Scientist: The target is a cell wall hydrolase SleB domain-containing protein from unclassified Stephanstirmvirinae.

Target sequence: MLKKLPMILLTAILALQNAAASTSSKDKPLHTCTKKDSTTLVLACSMYAEARGEGEKGMLMVGNVILNRKNHEDYPSKIKKVVYQKNQFSYLTGSPVRIYEKDTWNKAKNLAKFLILLENEDPSLRVLHDRTKGAIFYVKRGTRVAWLKSMKKVASYKDHDFYVPKSDT

Starting minibinder: MSFESEDFRLIVEAVFILMERKLDALAKKGKKVDELRRKLEELKRLFKKDPTGALEAIRELYAEIKKA

Computed backbone of the complex, before any changes:
């Protein structure tokens, strides 16, 4: 089941392009995201990319889903491997994400640092702040995809629904 | 609600719980933790007043507790 779903996150994430719209800031990005980045920066990059289309709520959605996957038996056990798993996050595997929005980037970095700190020390503390309630997939409400038939909705947050495979229940 | 008003606060509150647990463990080993506990309580008050400004101090105190 999970092997058949790489394109779903791509669809949900691609609806989030150019949150800042006019990227007419400076011609030099604050950072260019690569797989050579530290684990903290890889997570921050994913959160920044999601925030461009979904705003700050997107940081928490993707950040928690990545951590939930890291702790799920069907996914790699390391954050960087989860993020760069083939066909899971197309915005990171195509042209590099370039960082232009300073405030958004600072928020993503700060959030990633604390999420990594908690994950390294006591991942059970995520229940205190994980709005996705352990989900490993999400879609914008109203999205029609065939793979949802094999999924159980476990949370709603803003305009997104969050899912685990029915086999996990 | 905004990032810093609810969701961010919940994450930082979980970090404070982690720090309290580490201080309790140090105290059980006979380590002196009174000053670190005072710093943590002052940092919780600072975070209420200036959430963004407290973030570096939170990370620094965590590193201090981890070294103890």
């Amino acid at each position: 089941m999970l092997k058949k779903l790489p394109m779903i996150l791509l669809t949900a994430i691609l609806a989030l392009q150019n949150a800042a719209a006019s990227t007419s800031s400076k011609d030099k990005p604050l950072h260019t995201c690569t797989k050579k980045d530290s684990t903290t920066l890889v997570l921050a990059c994913s959160m920044y990319a999601e925030a461009r289309g979904e705003g700050e709520k997107g940081m928490l959605m993707v950040g928690n889903v990545i951590l939930n996957r890291k702790n799920h038996e069907d996914y790699p056990s390391k954050i960087k491997k989860v993020v760069y798993q083939k066909n899971q996050f197309s915005y990171l595997t195509g042209s590099p994400v370039r960082i232009y929005e300073k405030d958004t980037w600072n928020k993503a970095k700060n959030l990633a640092k604390f999420l990594i700190l908690l994950e390294n020390e006591d991942p059970s503390l995520r229940v205190l702040h994980d709005r996705t309630k352990g989900a490993i997939f999400y879609v914008k409400r109203g999205t029609r995809v065939a793979w949802l038939k094999s999924m159980k909705k476990v949370a709603s947050y803003k305009d997104h629904d969050f899912y685990v495979p029915k086999s996990d229940t | 609600m905004s990032f810093e008003s609810e969701d961010f606060r919940l994450i930082v509150e979980a970090v404070f719980i982690l720090m309290e647990r580490k201080l309790d463990a140090l105290a059980k080993k006979g380590k002196k933790v009174d000053e670190l506990r005072r710093k943590l309580e002052e940092l919780k008050r600072l975070f209420k007043k200036d959430p963004t400004g407290a973030l570096e101090a939170i990370r620094e105190l965590y590193a201090e507790i981890k070294k103890a």

Colleague: All structures and binding changes here are computed predictions, not experimental observations.

Scientist: What does E6Q/L55T do to the binder?

Colleague: Predicted affinity decreases. Q6, in the first helix, loses the salt bridge to target R131, while T55, in the third, still meets target N110 and F114. The lost charge or the smaller side chain could be responsible.

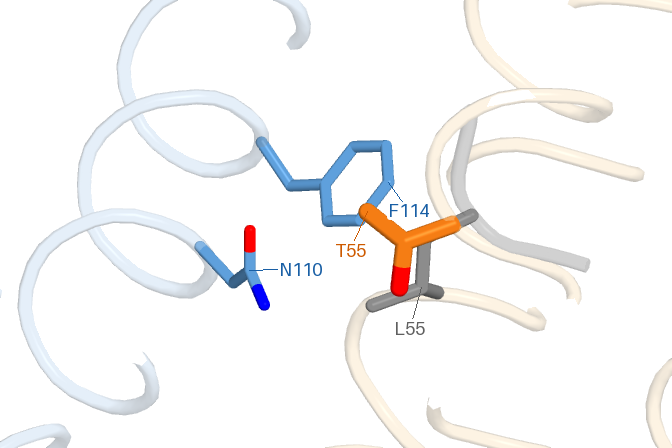
L55T beside target N110 and F114, with the old side chain gray, the new one orange and target residues blue. Throughout, dashed lines are the polar contacts of just the one model drawn; only those that persist from model to model count as bonds in the text.

Scientist: And I11L/L18K, both in the first helix?

Colleague: The predicted effect is strongly negative. Position 11 trades target L115 and H129 for L118. Position 18 leaves target L118 and E121 for a salt bridge with D122, which may be poor compensation for nonpolar packing.

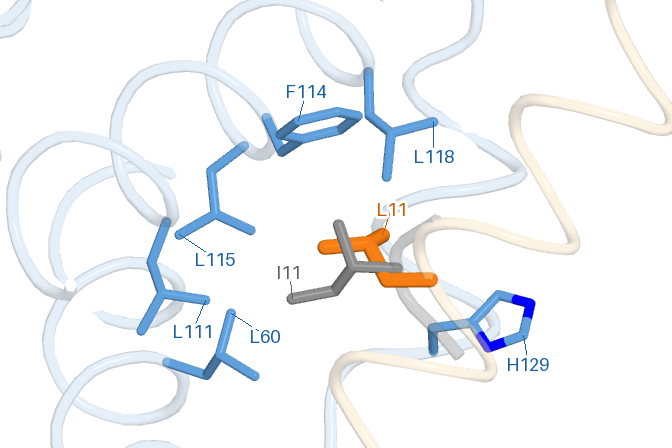
I11L with target L115, L118 and H129.

Scientist: What about S5H/I11V?

Colleague: Predicted affinity increases, making this the parent sequence. Loop position 5 has no stable contact before or after. V11 keeps target L115 and H129 and adds L60, L111 and F114. The shorter side chain may seat better, though the mutations are not separated.

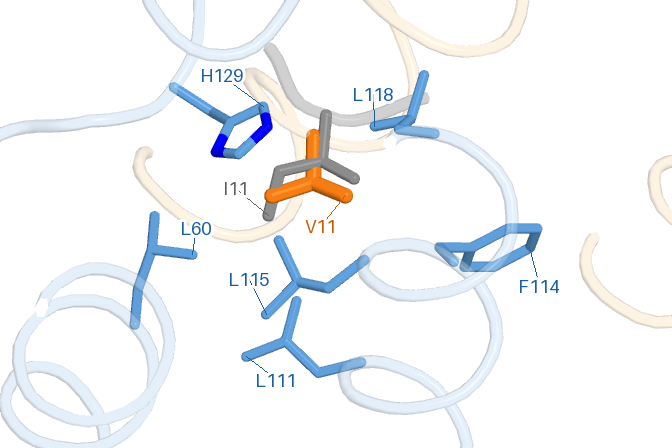
I11V among target L60, L111, F114, L115 and H129.

Scientist: How does V11I/L18F compare with that parent?

Colleague: Predicted affinity decreases sharply. Restoring isoleucine loses target L111 and F114, and F18 exchanges target L118 and L125 for L117 and D122. Both larger side chains may fit less well.

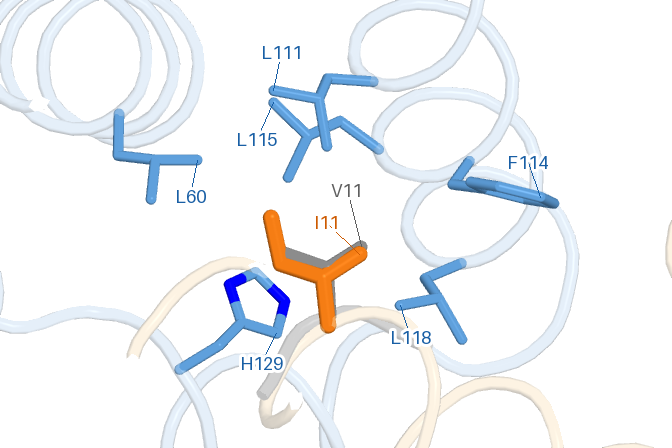
V11I with target L60, L111, F114 and L115.

Scientist: What happens with D7G, early in the first helix?

Colleague: The predicted effect is positive, and G7 is carried forward. Aspartate rests on target L60, whereas glycine only grazes that area. Binder H5 now hydrogen-bonds to target E56, and binder E6 lies against target K57. Removing the side chain probably lets this end approach more closely.

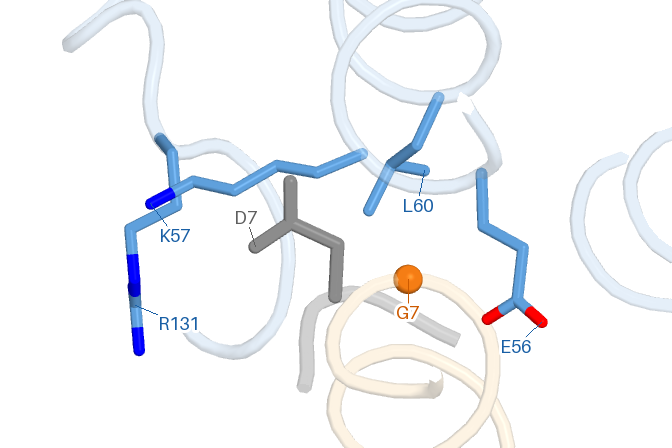
D7G near target E56, K57 and L60.

Scientist: And G7H at that same position?

Colleague: There is a large decrease in predicted affinity. H7 reaches target K57, but binder E6 loses its salt bridge there, and binder H5 stops packing against target E56. This suggests there is little room for a ring.

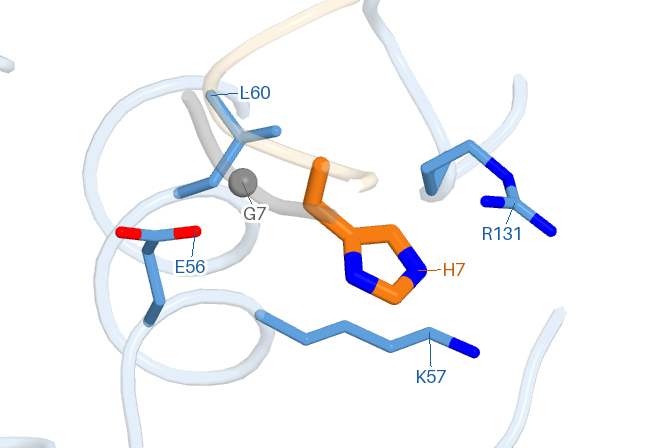
G7H near target E56, K57 and L60.

Scientist: What does the step A14S/R59E bring?

Colleague: Predicted affinity is essentially unchanged, so the parent stays. S14, midway along the first helix, keeps target L118 and gives up L128 for a hydrogen bond to H129. In the third helix, E59 replaces a like-charge pairing with target K113 by a salt bridge. Neither new bond yields an evident net gain.

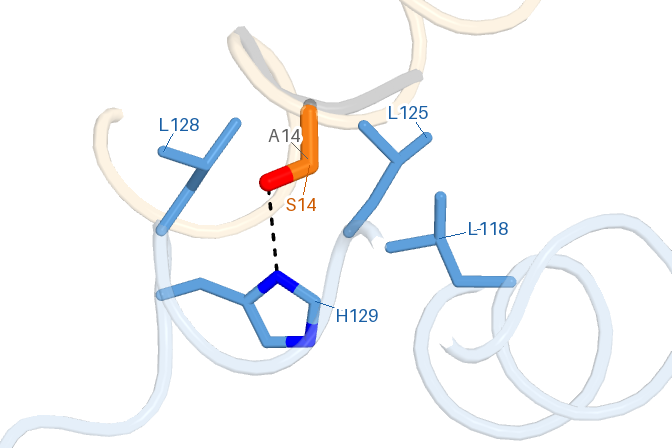
A14S with target L118, L128 and H129.

Scientist: How about F8P/L18R?

Colleague: The predicted effect is severely negative. Binder F8 covers target K107, N110 and L111 and makes a backbone hydrogen bond to E56. Proline, which has no amide hydrogen, retains only packing on E56. R18 forms salt bridges with target E121 and D122 but abandons L118 and L125. Either loss could matter.

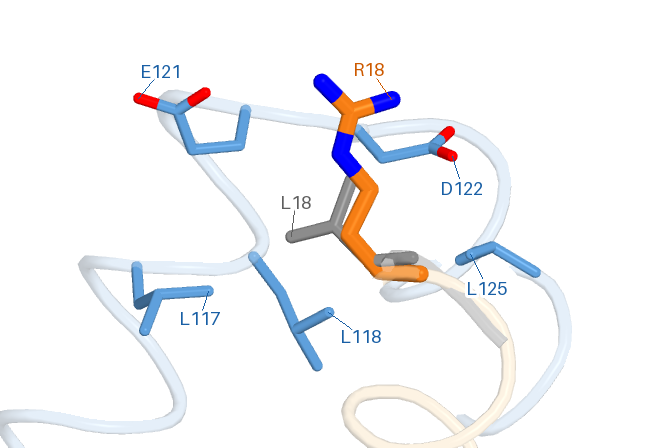
L18R with target L118, E121, D122 and L125.

Scientist: And E4R/E6D, near the binder's amino terminus?

Colleague: Predicted affinity decreases. R4 loses a faint contact with target E56, and D6 loses both packing and the salt bridge with target K57, perhaps because aspartate is shorter. Binder F8's backbone bond to target E56 also disappears.

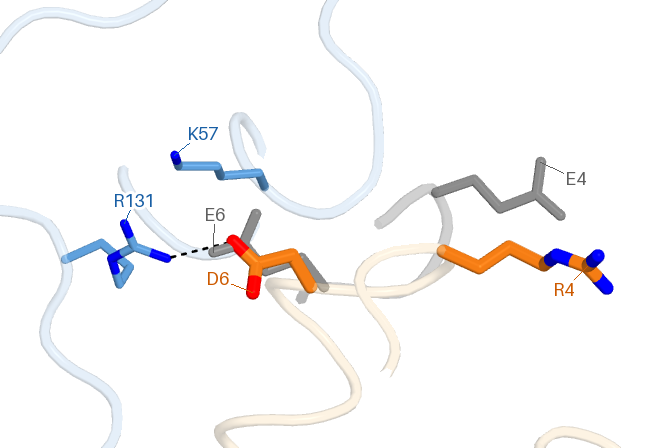
E4R/E6D with target K57 and R131.

Scientist: What comes of L18Q/R59I?

Colleague: A large decrease in predicted affinity, with a shift in the binder's placement. Q18 hydrogen-bonds to target D122 instead of lying on L118, E121 and L125. I59 retains target K113 and F114, so position 18 is the likelier cause.

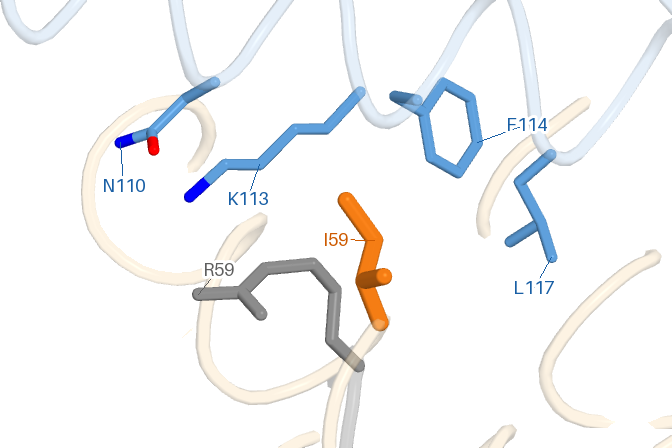
R59I beside target K113 and F114.

Scientist: What if both side chains grow, in A14L/L18W?

Colleague: The predicted effect is negative. L14 adds target H129 to its contacts with L118 and L128, but W18 keeps only target E121. Extra hydrophobic bulk apparently does not ensure a fit against the target's leucines.

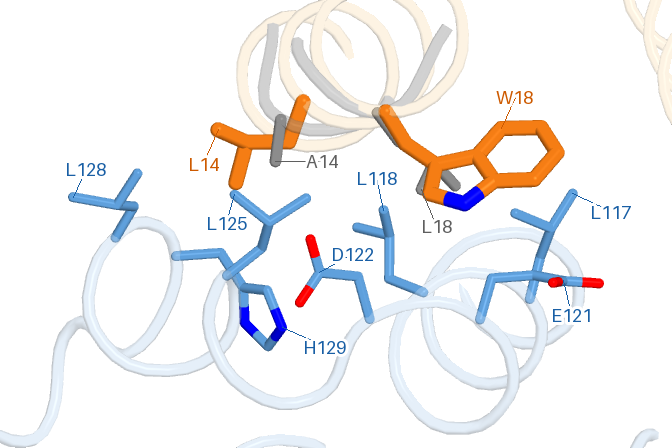
A14L/L18W with target L118, E121, L125, L128 and H129.

Scientist: And E6V alone?

Colleague: Predicted affinity holds steady, and the parent is kept. Valine still leans on target K57 without the salt bridge, suggesting that this charge pair is dispensable.

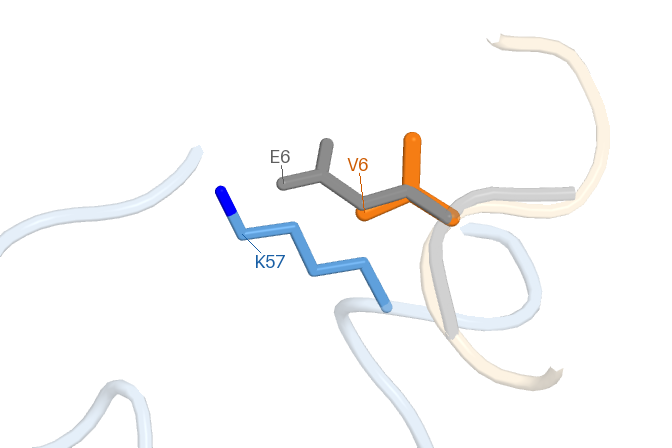
E6V beside target K57.

Scientist: What about L18M/L55H?

Colleague: Predicted affinity decreases. M18 retains target E121 and L125 but misses L118, while H55 keeps target N110 and F114. Every replacement of binder L18 so far loses target L118, which points to leucine's shape, although each comes with another mutation.

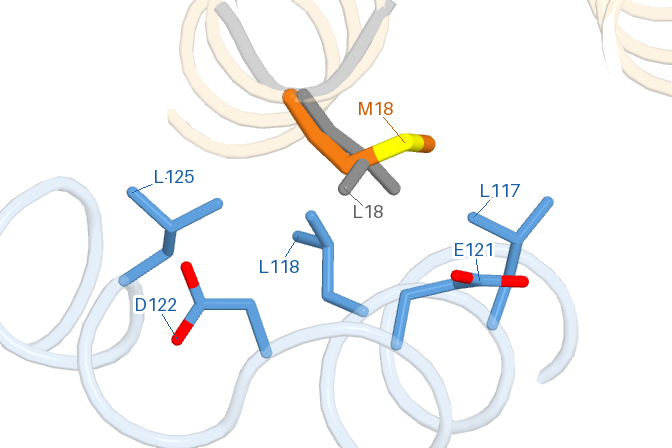
L18M with target L118, E121 and L125.

Scientist: How does R21H fare, farther along the first helix?

Colleague: The predicted effect is neutral, so R21 stays. Histidine gives up the salt bridge to target D122 and just brushes L125. That bridge seems to contribute little, perhaps because water competes for it.

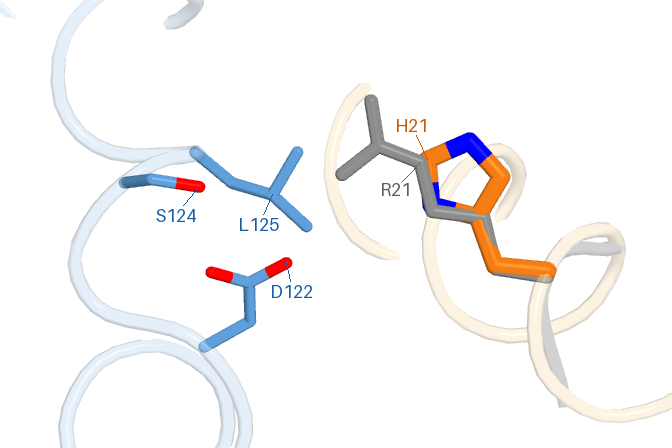
R21H near target D122, S124 and L125.

Scientist: And G7K?

Colleague: Predicted affinity decreases steeply. Glycine sits close to target E56, K57, L60 and L111, but with lysine no reliable bound arrangement emerges, so its contacts are unknown. Crowding would fit aspartate and histidine also doing worse than glycine.

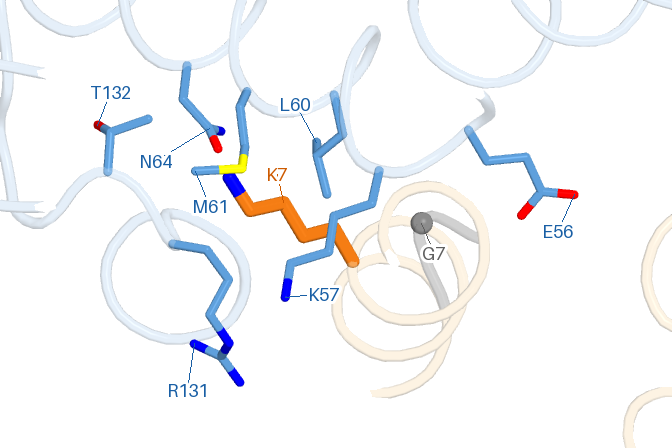
G7K laid onto the parent's pose, near target E56, K57, L60 and R131.

Scientist: What does R59E do by itself?

Colleague: It leaves predicted affinity about the same and is not adopted. Glutamate keeps the packing on target K113 and F114 and gains a salt bridge to K113, while binder H5 loses packing on target E56. Charge at position 59 appears to matter little.

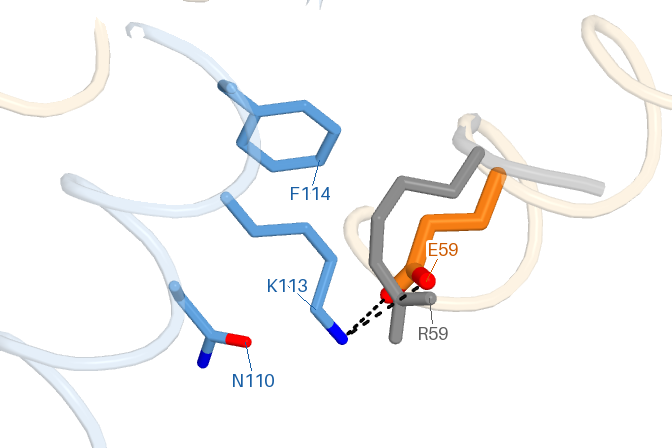
R59E beside target K113 and F114.

Scientist: And the step L10G/K66R?

Colleague: The predicted effect is strongly negative. Binder L10 fits against target L60, H129 and R131, whereas glycine only skims L128 and H129 and may weaken the first helix. R66, in the third helix, loses the salt bridge to target E121. The binder's hydrogen bonds to target E56 go too, and the blame cannot be divided.

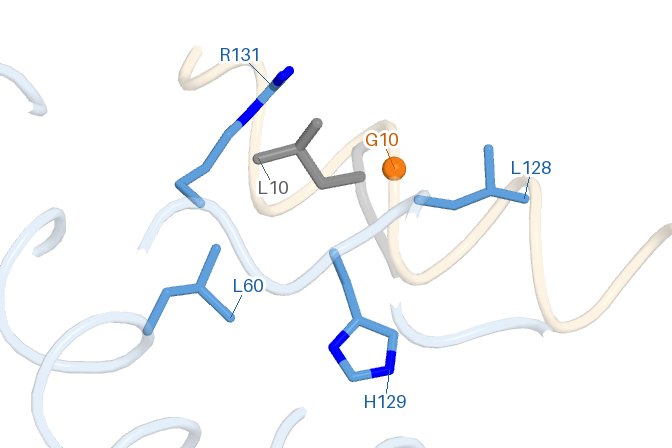
L10G with target L60, L128, H129 and R131.

Scientist: What about F8Y/Y62H?

Colleague: Predicted affinity increases, and this becomes the parent sequence. Y8 preserves phenylalanine's contacts and adds a hydrogen bond to target N110, plausibly through its hydroxyl. H62, in the third helix, stays against target L117 and E121 but loses the hydrogen bond to E121. Either mutation could supply the gain.

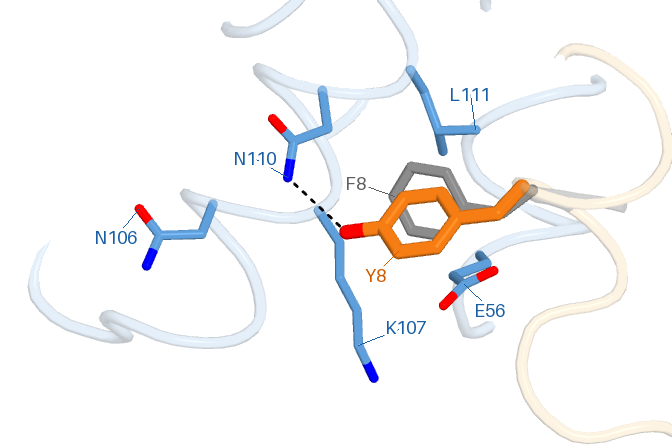
F8Y among target E56, K107, N110 and L111.

Scientist: And H62E?

Colleague: Predicted affinity shows no clear change, so H62 remains. Glutamate keeps target L117 but stops packing on E121 and brings a like charge near it. The contacts do not explain why this is tolerated.

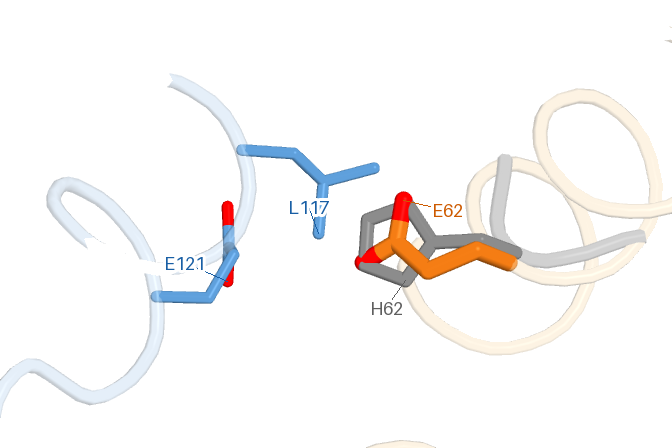
H62E beside target L117 and E121.

Scientist: Which design comes out best overall?

Colleague: The one carrying S5H/D7G/F8Y/I11V/Y62H, with a confidently modelled interface and a large increase in predicted affinity over the start.

Its sequence: MSFEHEGYRLVVEAVFILMERKLDALAKKGKKVDELRRKLEELKRLFKKDPTGALEAIRELHAEIKKA

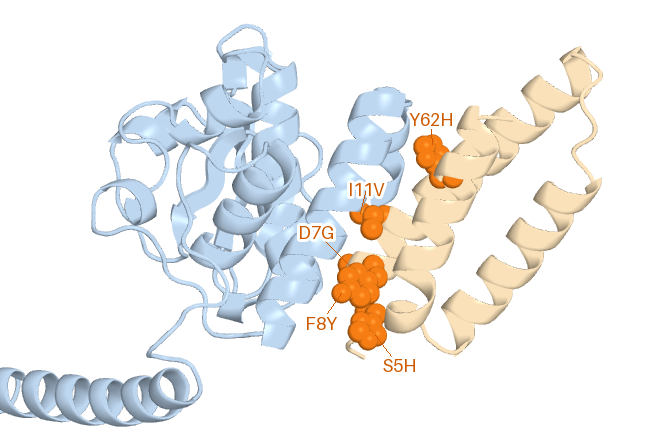
The final complex, with the target pale blue, the binder pale orange and side chains that differ from the start as orange spheres.

Scientist: So what does this target want from a binder?

Colleague: The predictions favor closely fitted nonpolar side chains on the target surface formed by L60, F114, L115, L118, L125 and H129. The binder's first helix supplies leucine at 10, valine at 11 and 15, a small residue at 14 and leucine at 18. In its third helix, L55 and I58 also cover target F114, though positions 15 and 58 are never varied.

Near target E56, the predictions favor glycine at binder position 7, the clearest single-mutation result, and an aromatic ring at 8, where tyrosine can hydrogen-bond to target N110. Binder positions 6, 21, 59 and 62 tolerate some changes of charge.

They argue against bulk at 7 and, less directly because the mutations come in pairs, against proline at 8, glycine at 10, a larger residue at 11 and replacing L18. Above all, they discourage trading well-fitted nonpolar packing for a salt bridge.